# Reshaping a Minibinder Against a Lipoyl-Binding Domain

Target, a lipoyl-binding domain-containing protein from Hyphomicrobiales: MMDVKVPDNLWATATLPEGVLERWLVPDGATIGAGDPVAAIRLEEALHEVIAPAPGRLAIAAAEGAVMEPGTLLARLDPERTGSA

Starting minibinder, 94 residues: SERRRIYRRVLRFLARMYPSLRRYVEYLLENPDEEEDEEGSVPGLIRRLLRLYVEIYRYYRMVRRGEDVREARRRIRELKRRIFRLLERILRKA

Modelled complex:
Amino acid sequence: MMDVKVPDNLWATATLPEGVLERWLVPDGATIGAGDPVAAIRLEEALHEVIAPAPGRLAIAAAEGAVMEPGTLLARLDPERTGSA
Amino acid sequence: SERRRIYRRVLRFLARMYPSLRRYVEYLLENPDEEEDEEGSVPGLIRRLLRLYVEIYRYYRMVRRGEDVREARRRIRELKRRIFRLLERILRKA
Repeated sequence: MMDVKVPDNLWATATLPEGVLERWLVPDGATIGAGDPVAAIRLEEALHEVIAPAPGRLAIAAAEGAVMEPGTLLARLDPERTGSA
Repeated sequence: SERRRIYRRVLRFLARMYPSLRRYVEYLLENPDEEEDEEGSVPGLIRRLLRLYVEIYRYYRMVRRGEDVREARRRIRELKRRIFRLLERILRKA
């Protein structure tokens, strides 16, 4: 089980310390691939996509509308294959 | 207060993003209302930075509410430049 967190690098060009989870791009329990965009975070006036770090089944932990800071837990990712089940 | 909440949030953010500032952030969190009067010291410069953040939060609120949006965005751009330059000065000195 791996944590999917808001990456610090979203703040490379941002001044405000927090943003908002605007929406999930995949449903809870979805099987996703590495590099898939999974969430959209609004930081200041720009929308940023969070990218899956590995393949697996996504268990959503943060609600849409939640405050996002560097390192906020978004979801857990179960890298064990679920597509064969 | 809102000012104090903003200060804590920004200080936590600075400590996370810039490890060299951690000890100063810890000091400032313990002394939230104390007036730092040494203009060029790292704590003094961070207090100036915190005041700029209070200002920029105000303008982002105006944009969100649709109040004076063109002027608020202009002020935000100016404040971002001031914040960036002050932060660079702080990091060089820290």

The target site comprised helical residues D8 and W11 and loop residues T13, T15, L16, P17, E18, E44, E45, E69 and P70, mixing nonpolar patches with acidic side chains. The binder met it with helices 1, 3 and 4.

All structures and binding effects here were computed, and only experiments could confirm them. Each round mutated the baseline, the best design up to that point.

## Round 1: R16->V

Binder R16, on helix 1, formed a salt bridge with target D8, packed against target P70 and hydrogen-bonded to its backbone. Where R16->V was made, predicted affinity fell sharply. No reliable complex emerged, perhaps because valine is short and cannot make either polar interaction.

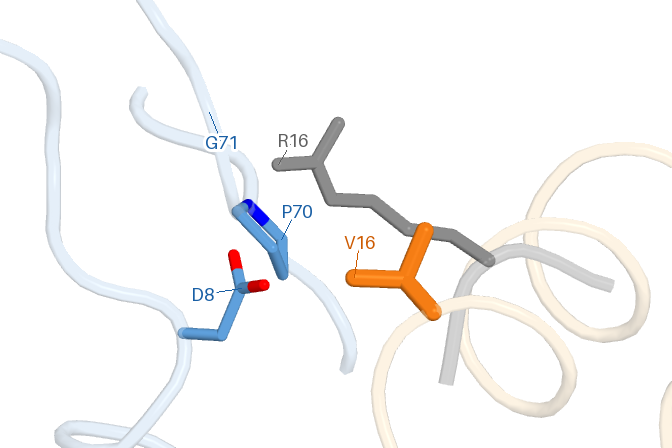
R16->V near target D8, P70 and G71, with the old side chain gray, the new one orange and target residues blue. Each close-up shows one of several predicted models, with close polar atoms joined by dashes; some don't hold up in repeat predictions, and the text doesn't count them.

## Round 2: Y53->F and V63->A

On binder helix 3, Y53 lay against target T15 and P17 and hydrogen-bonded to the T15 backbone, while V63 grazed target E45. The predictions marked this pair as a heavy loser for binding. The binder's placement became uncertain. Losing the tyrosine hydroxyl was a plausible cause, though the mutations were not separated here.

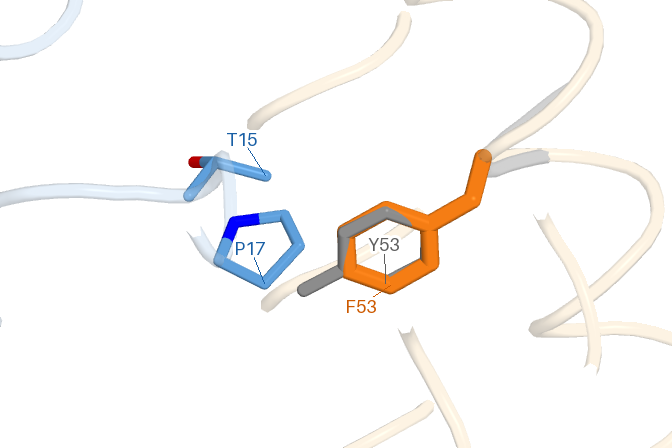
Y53->F near target T15 and P17, with the variant overlaid on the earlier design's pose.

## Round 3: R73->Q and I83->L

On binder helix 4, R73 paired with target E45, and I83 rested on target T15. Following these mutations, predicted binding was reduced. Neither new residue kept a stable target contact. Glutamine lacks arginine's charge and leucine branches differently from isoleucine, so either could have contributed.

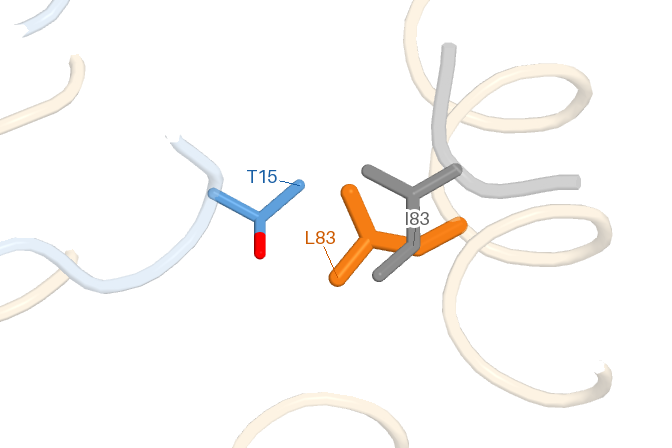
I83->L beside target T15.

## Round 4: Y53->W and I83->V

Binder Y53 and I83 both packed against target T15, with Y53 also bonding to its backbone. The double variant was expected to bind far less tightly than the baseline. Its position on the target was unresolved. A bulkier ring without the hydroxyl, a shorter residue at 83, or both may have spoiled the fit.

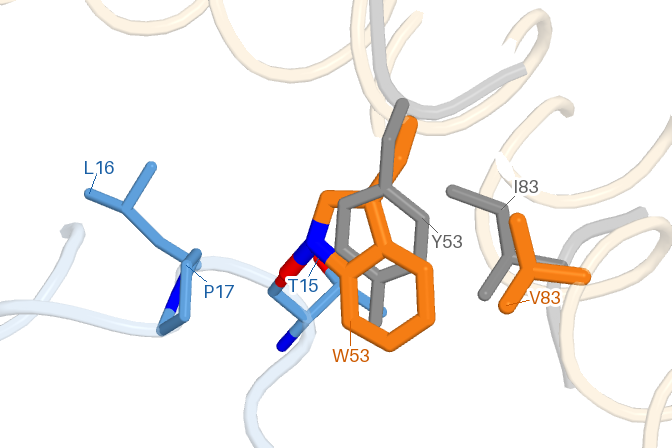
Y53->W and I83->V near target T15, L16 and P17.

## Round 5: F13->M and R16->M

On binder helix 1, F13 touched target W11, P17 and P70, while R16 engaged target D8 and P70. Introducing both methionines greatly decreased predicted affinity. No dependable binding geometry was found. The pair removed a rigid ring and a hydrogen-bond donor together, leaving the blame unassigned.

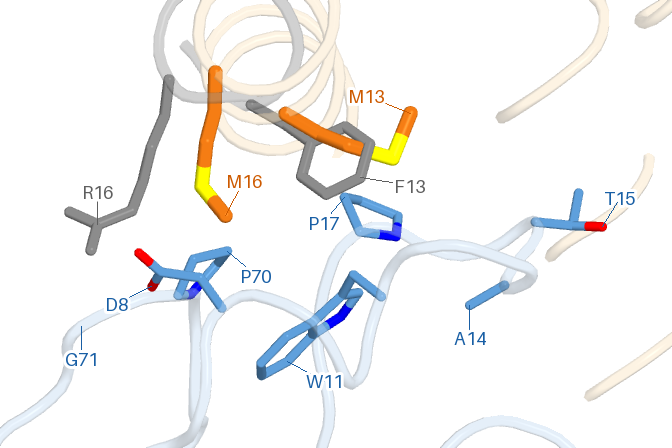
F13->M and R16->M among target D8, W11, A14, T15, P17, P70 and G71.

## Round 6: R16->H and Y60->F

Binder R16 bridged to target D8 and contacted P70. On helix 3, binder Y60 packed against target L16 and E44 and hydrogen-bonded to E44. Carrying both mutations, the design was predicted to be a stronger binder, and it became the baseline.

H16 hydrogen-bonded to target D8 and still packed against P70, suggesting that a polar partner for D8 could suffice where valine and methionine offered none. F60 kept the packing without the hydrogen bond, and binder I56 gained contact with target T15. Neither mutation could be credited alone.

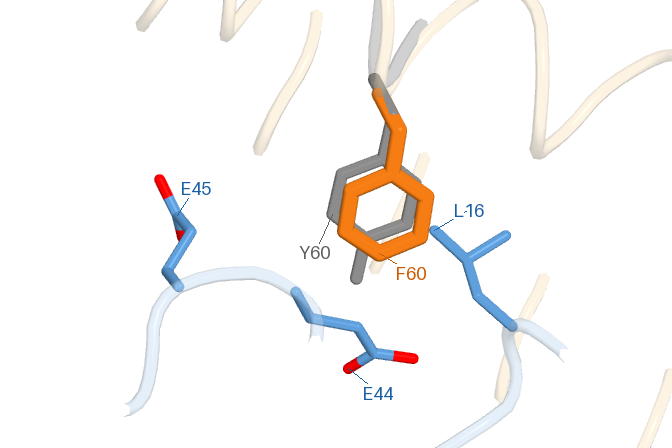
Y60->F beside target L16, E44 and E45.

## Round 7: R9->I and K80->R

Binder R9, on helix 1, packed against target P17 and E18 and formed salt bridges with E18 and E69. Binder K80, on helix 4, touched target T15 and paired with E44. Where both mutations were made, computed affinity slipped.

I9 kept the packing but lost the salt bridges. R80 retained its contacts and added a hydrogen bond to target T15. These contacts did not establish which mutation was responsible.

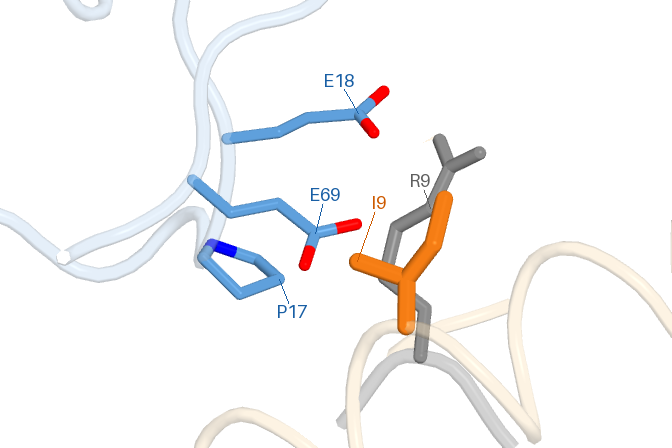
R9->I near target P17, E18 and E69.

## Round 8: M17->F and K80->R

Binder M17, on helix 1, packed against target D8 and P70, while K80 met target T15 and E44. The predictions rated this combination a major setback for binding.

F17 additionally reached target W11. R80 kept the salt bridge but traded packing on target T15 for a hydrogen bond. Binder R9 also lost its packing on target P17, and binder I56 on target T15, hinting at a shifted interface.

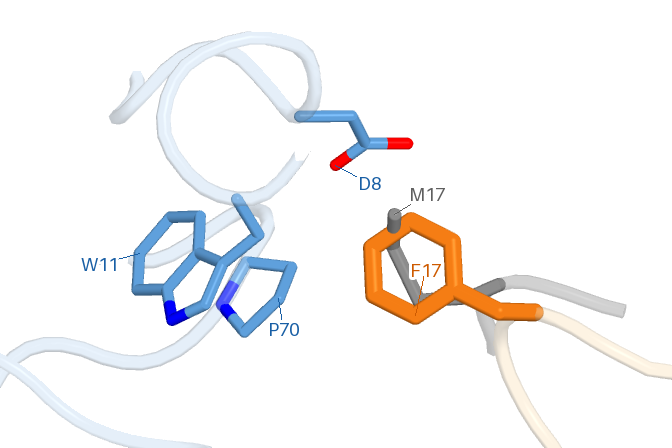
M17->F near target D8, W11 and P70.

## Round 9: Y57->E

Binder Y57, on helix 3, covered target L16, P17 and E18 and hydrogen-bonded to E18. Following Y57->E, predicted binding was severely reduced. The binder had no convincing placement, probably because the mutation removed a broad ring and put negative charge beside target E18.

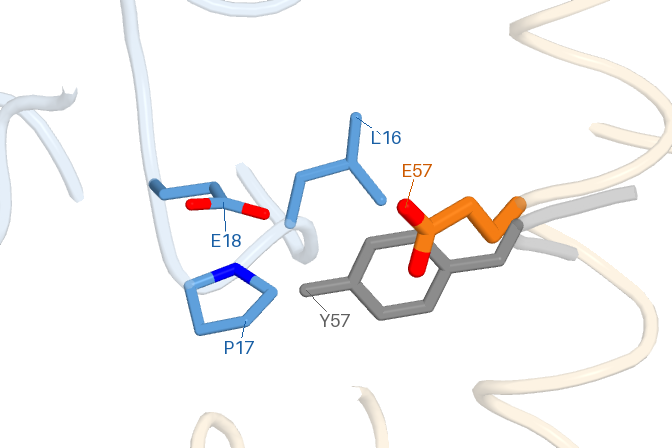
Y57->E near target L16, P17 and E18.

## Round 10: R9->I

Binder R9 still packed against target P17 and E18 and bridged to E18 and E69. The R9->I variant was expected to bind more tightly than the baseline, and replaced it.

I9 preserved the packing, and binder R5 gained a salt bridge with target E18, although binder I56 lost its packing on target T15. Isoleucine may have suited the proline surface while R5 supplied the charge pairing. Comparison with round 7 implicated K80->R in that loss, despite its extra hydrogen bond.

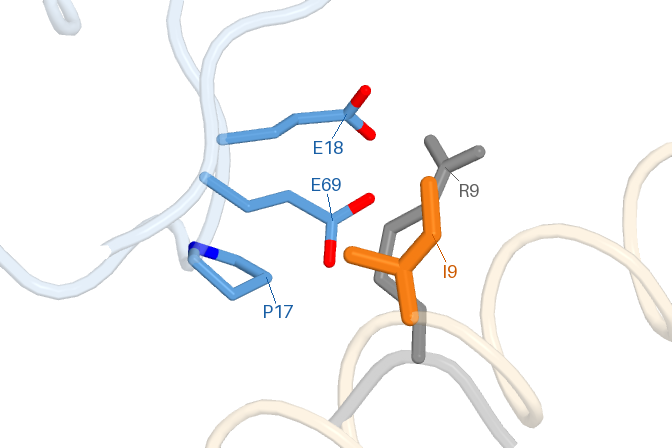
R9->I beside target P17, E18 and E69.

## Round 11: Y53->F

Binder Y53 packed against target T15 and P17 and bonded to the T15 backbone. Introducing Y53->F alone sharply decreased predicted affinity. F53 kept both packing contacts but lost the hydrogen bond. The hydroxyl therefore appeared to be an anchor, consistent with rounds 2 and 4.

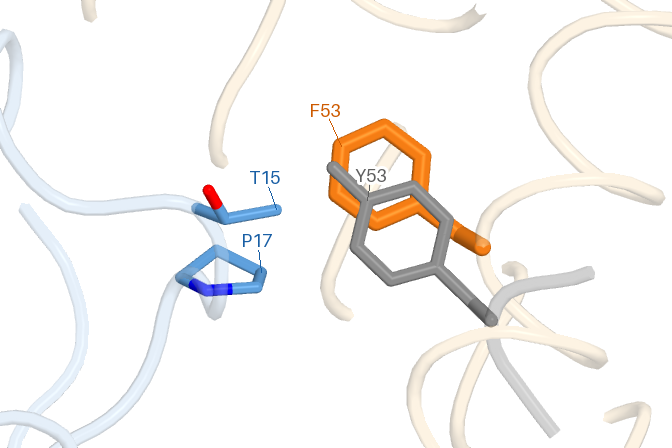
Y53->F beside target T15 and P17.

## Round 12: I56->S and Y57->R

On binder helix 3, I56 only brushed target T15 and L16, whereas Y57 spanned target L16, P17 and E18. Carrying both mutations, the design was predicted to be a much weaker binder. No trustworthy complex formed. Arginine's favorable charge may not have compensated for the lost ring, though serine could also have unsettled the helix.

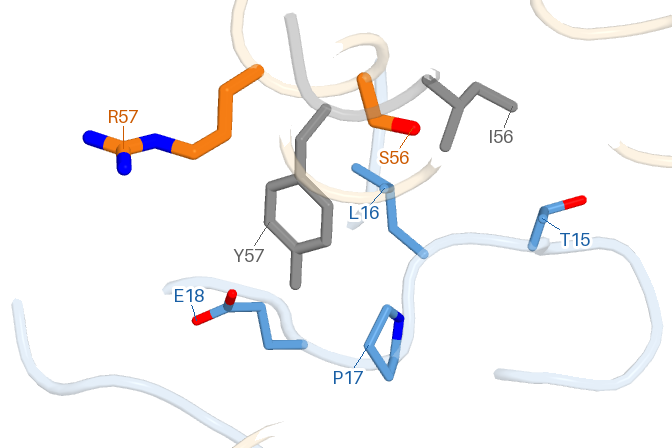
I56->S and Y57->R near target T15, L16, P17 and E18, with the variant overlaid on the earlier design's pose.

## Round 13: Y53->E and I83->S

Binder Y53 and I83 both contacted target T15, and Y53 also touched P17. Where these mutations were made, predicted affinity dropped steeply. The binding arrangement was undetermined. Losing the tyrosine anchor, the nonpolar packing at 83, or both could explain this.

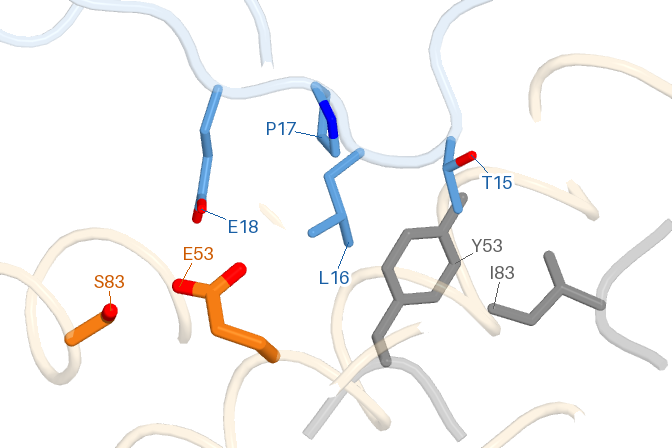
Y53->E and I83->S near target T15, L16, P17 and E18.

## Round 14: F13->L and Y57->F

Binder F13 lay against target W11, P17 and P70, while Y57 covered target L16 through E18 and hydrogen-bonded to E18. The predictions marked this pair as strongly unfavorable for binding. No credible placement resulted. Though chemically conservative, the mutations removed an aromatic ring and a hydroxyl, and either might have mattered.

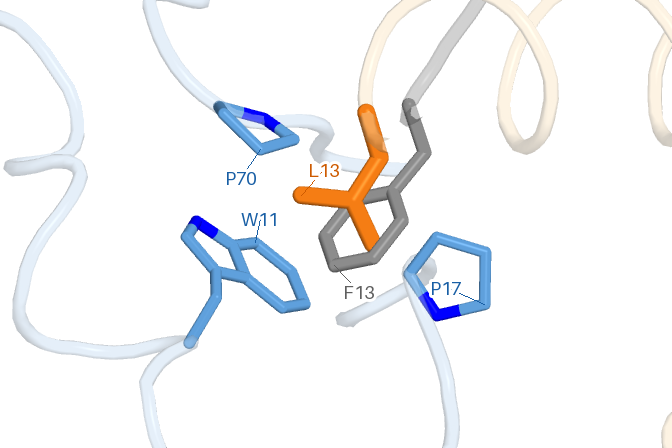
F13->L near target W11, P17 and P70.

## Round 15: M17->F

By now, binder M17 made only marginal contact with target D8 and P70. Following M17->F, predicted binding was enhanced, and the variant became the baseline.

F17 packed against target D8, W11 and P70, and binder I9 gained contact with target E69. The ring probably filled this patch better than methionine. The loss in round 8 may thus have reflected K80->R, although that variant also differed in having R9.

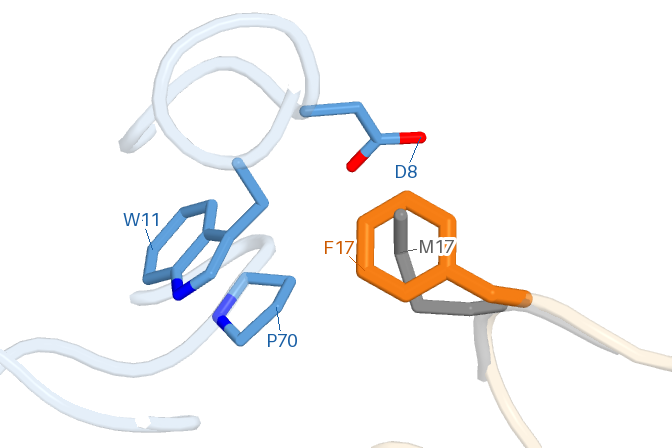
M17->F beside target D8, W11 and P70.

## Round 16: F60->L

Binder F60, on helix 3, packed against target L16 and E44. The F60->L variant was expected to bind far less tightly than the baseline.

L60 reached only target L16. Binder I56 gained contact with that residue, but binder Y57 lost it, and binder V63 lost its packing on target E45. Leucine was apparently too small to span the surface that tyrosine and phenylalanine had covered.

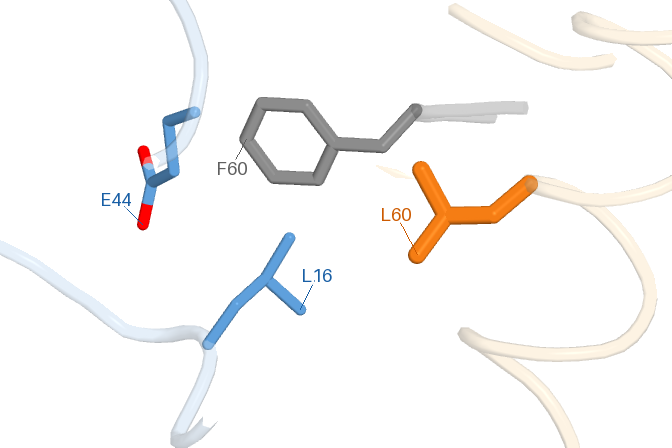
F60->L beside target L16 and E44.

## What This Target Wants

The best design came from round 15 and carried R9->I, R16->H, M17->F and Y60->F. It was predicted to bind far better than the starting design, with a confidently modelled interface.

Final sequence: SERRRIYRIVLRFLAHFYPSLRRYVEYLLENPDEEEDEEGSVPGLIRRLLRLYVEIYRYFRMVRRGEDVREARRRIRELKRRIFRLLERILRKA

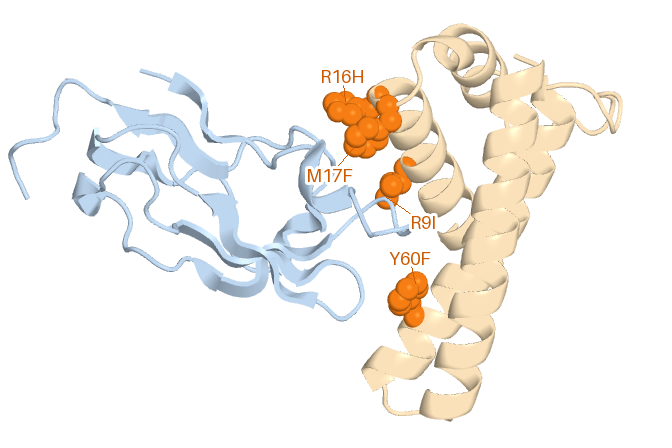
The final complex, with the target pale blue, the binder pale orange and side chains that differ from the start as orange spheres.

On binder helix 1, the predictions favored isoleucine at 9 against target P17, and phenylalanines at 13 and 17 against target W11 and P70. They also favored a hydrogen-bond donor at 16, such as histidine, facing target D8. Positions 13 and 16 were less certain, because F13 was never mutated alone and H16 arrived together with F60.

On helix 3, they favored tyrosine at 53, with its hydroxyl bonded to the target T15 backbone, tyrosine at 57 across target L16 through E18, and an aromatic ring at 60 over target L16 and E44.

Around these residues, binder R5, R12, R73 and K80 paired with target E18, E69, E45 and E44, respectively, and binder I83 packed against target T15. Most of these supporting contacts were not tested individually.

The predictions argued against removing the hydroxyl at binder position 53, placing an acid at 57, shrinking 60 to leucine, making 16 nonpolar, or replacing lysine with arginine at 80.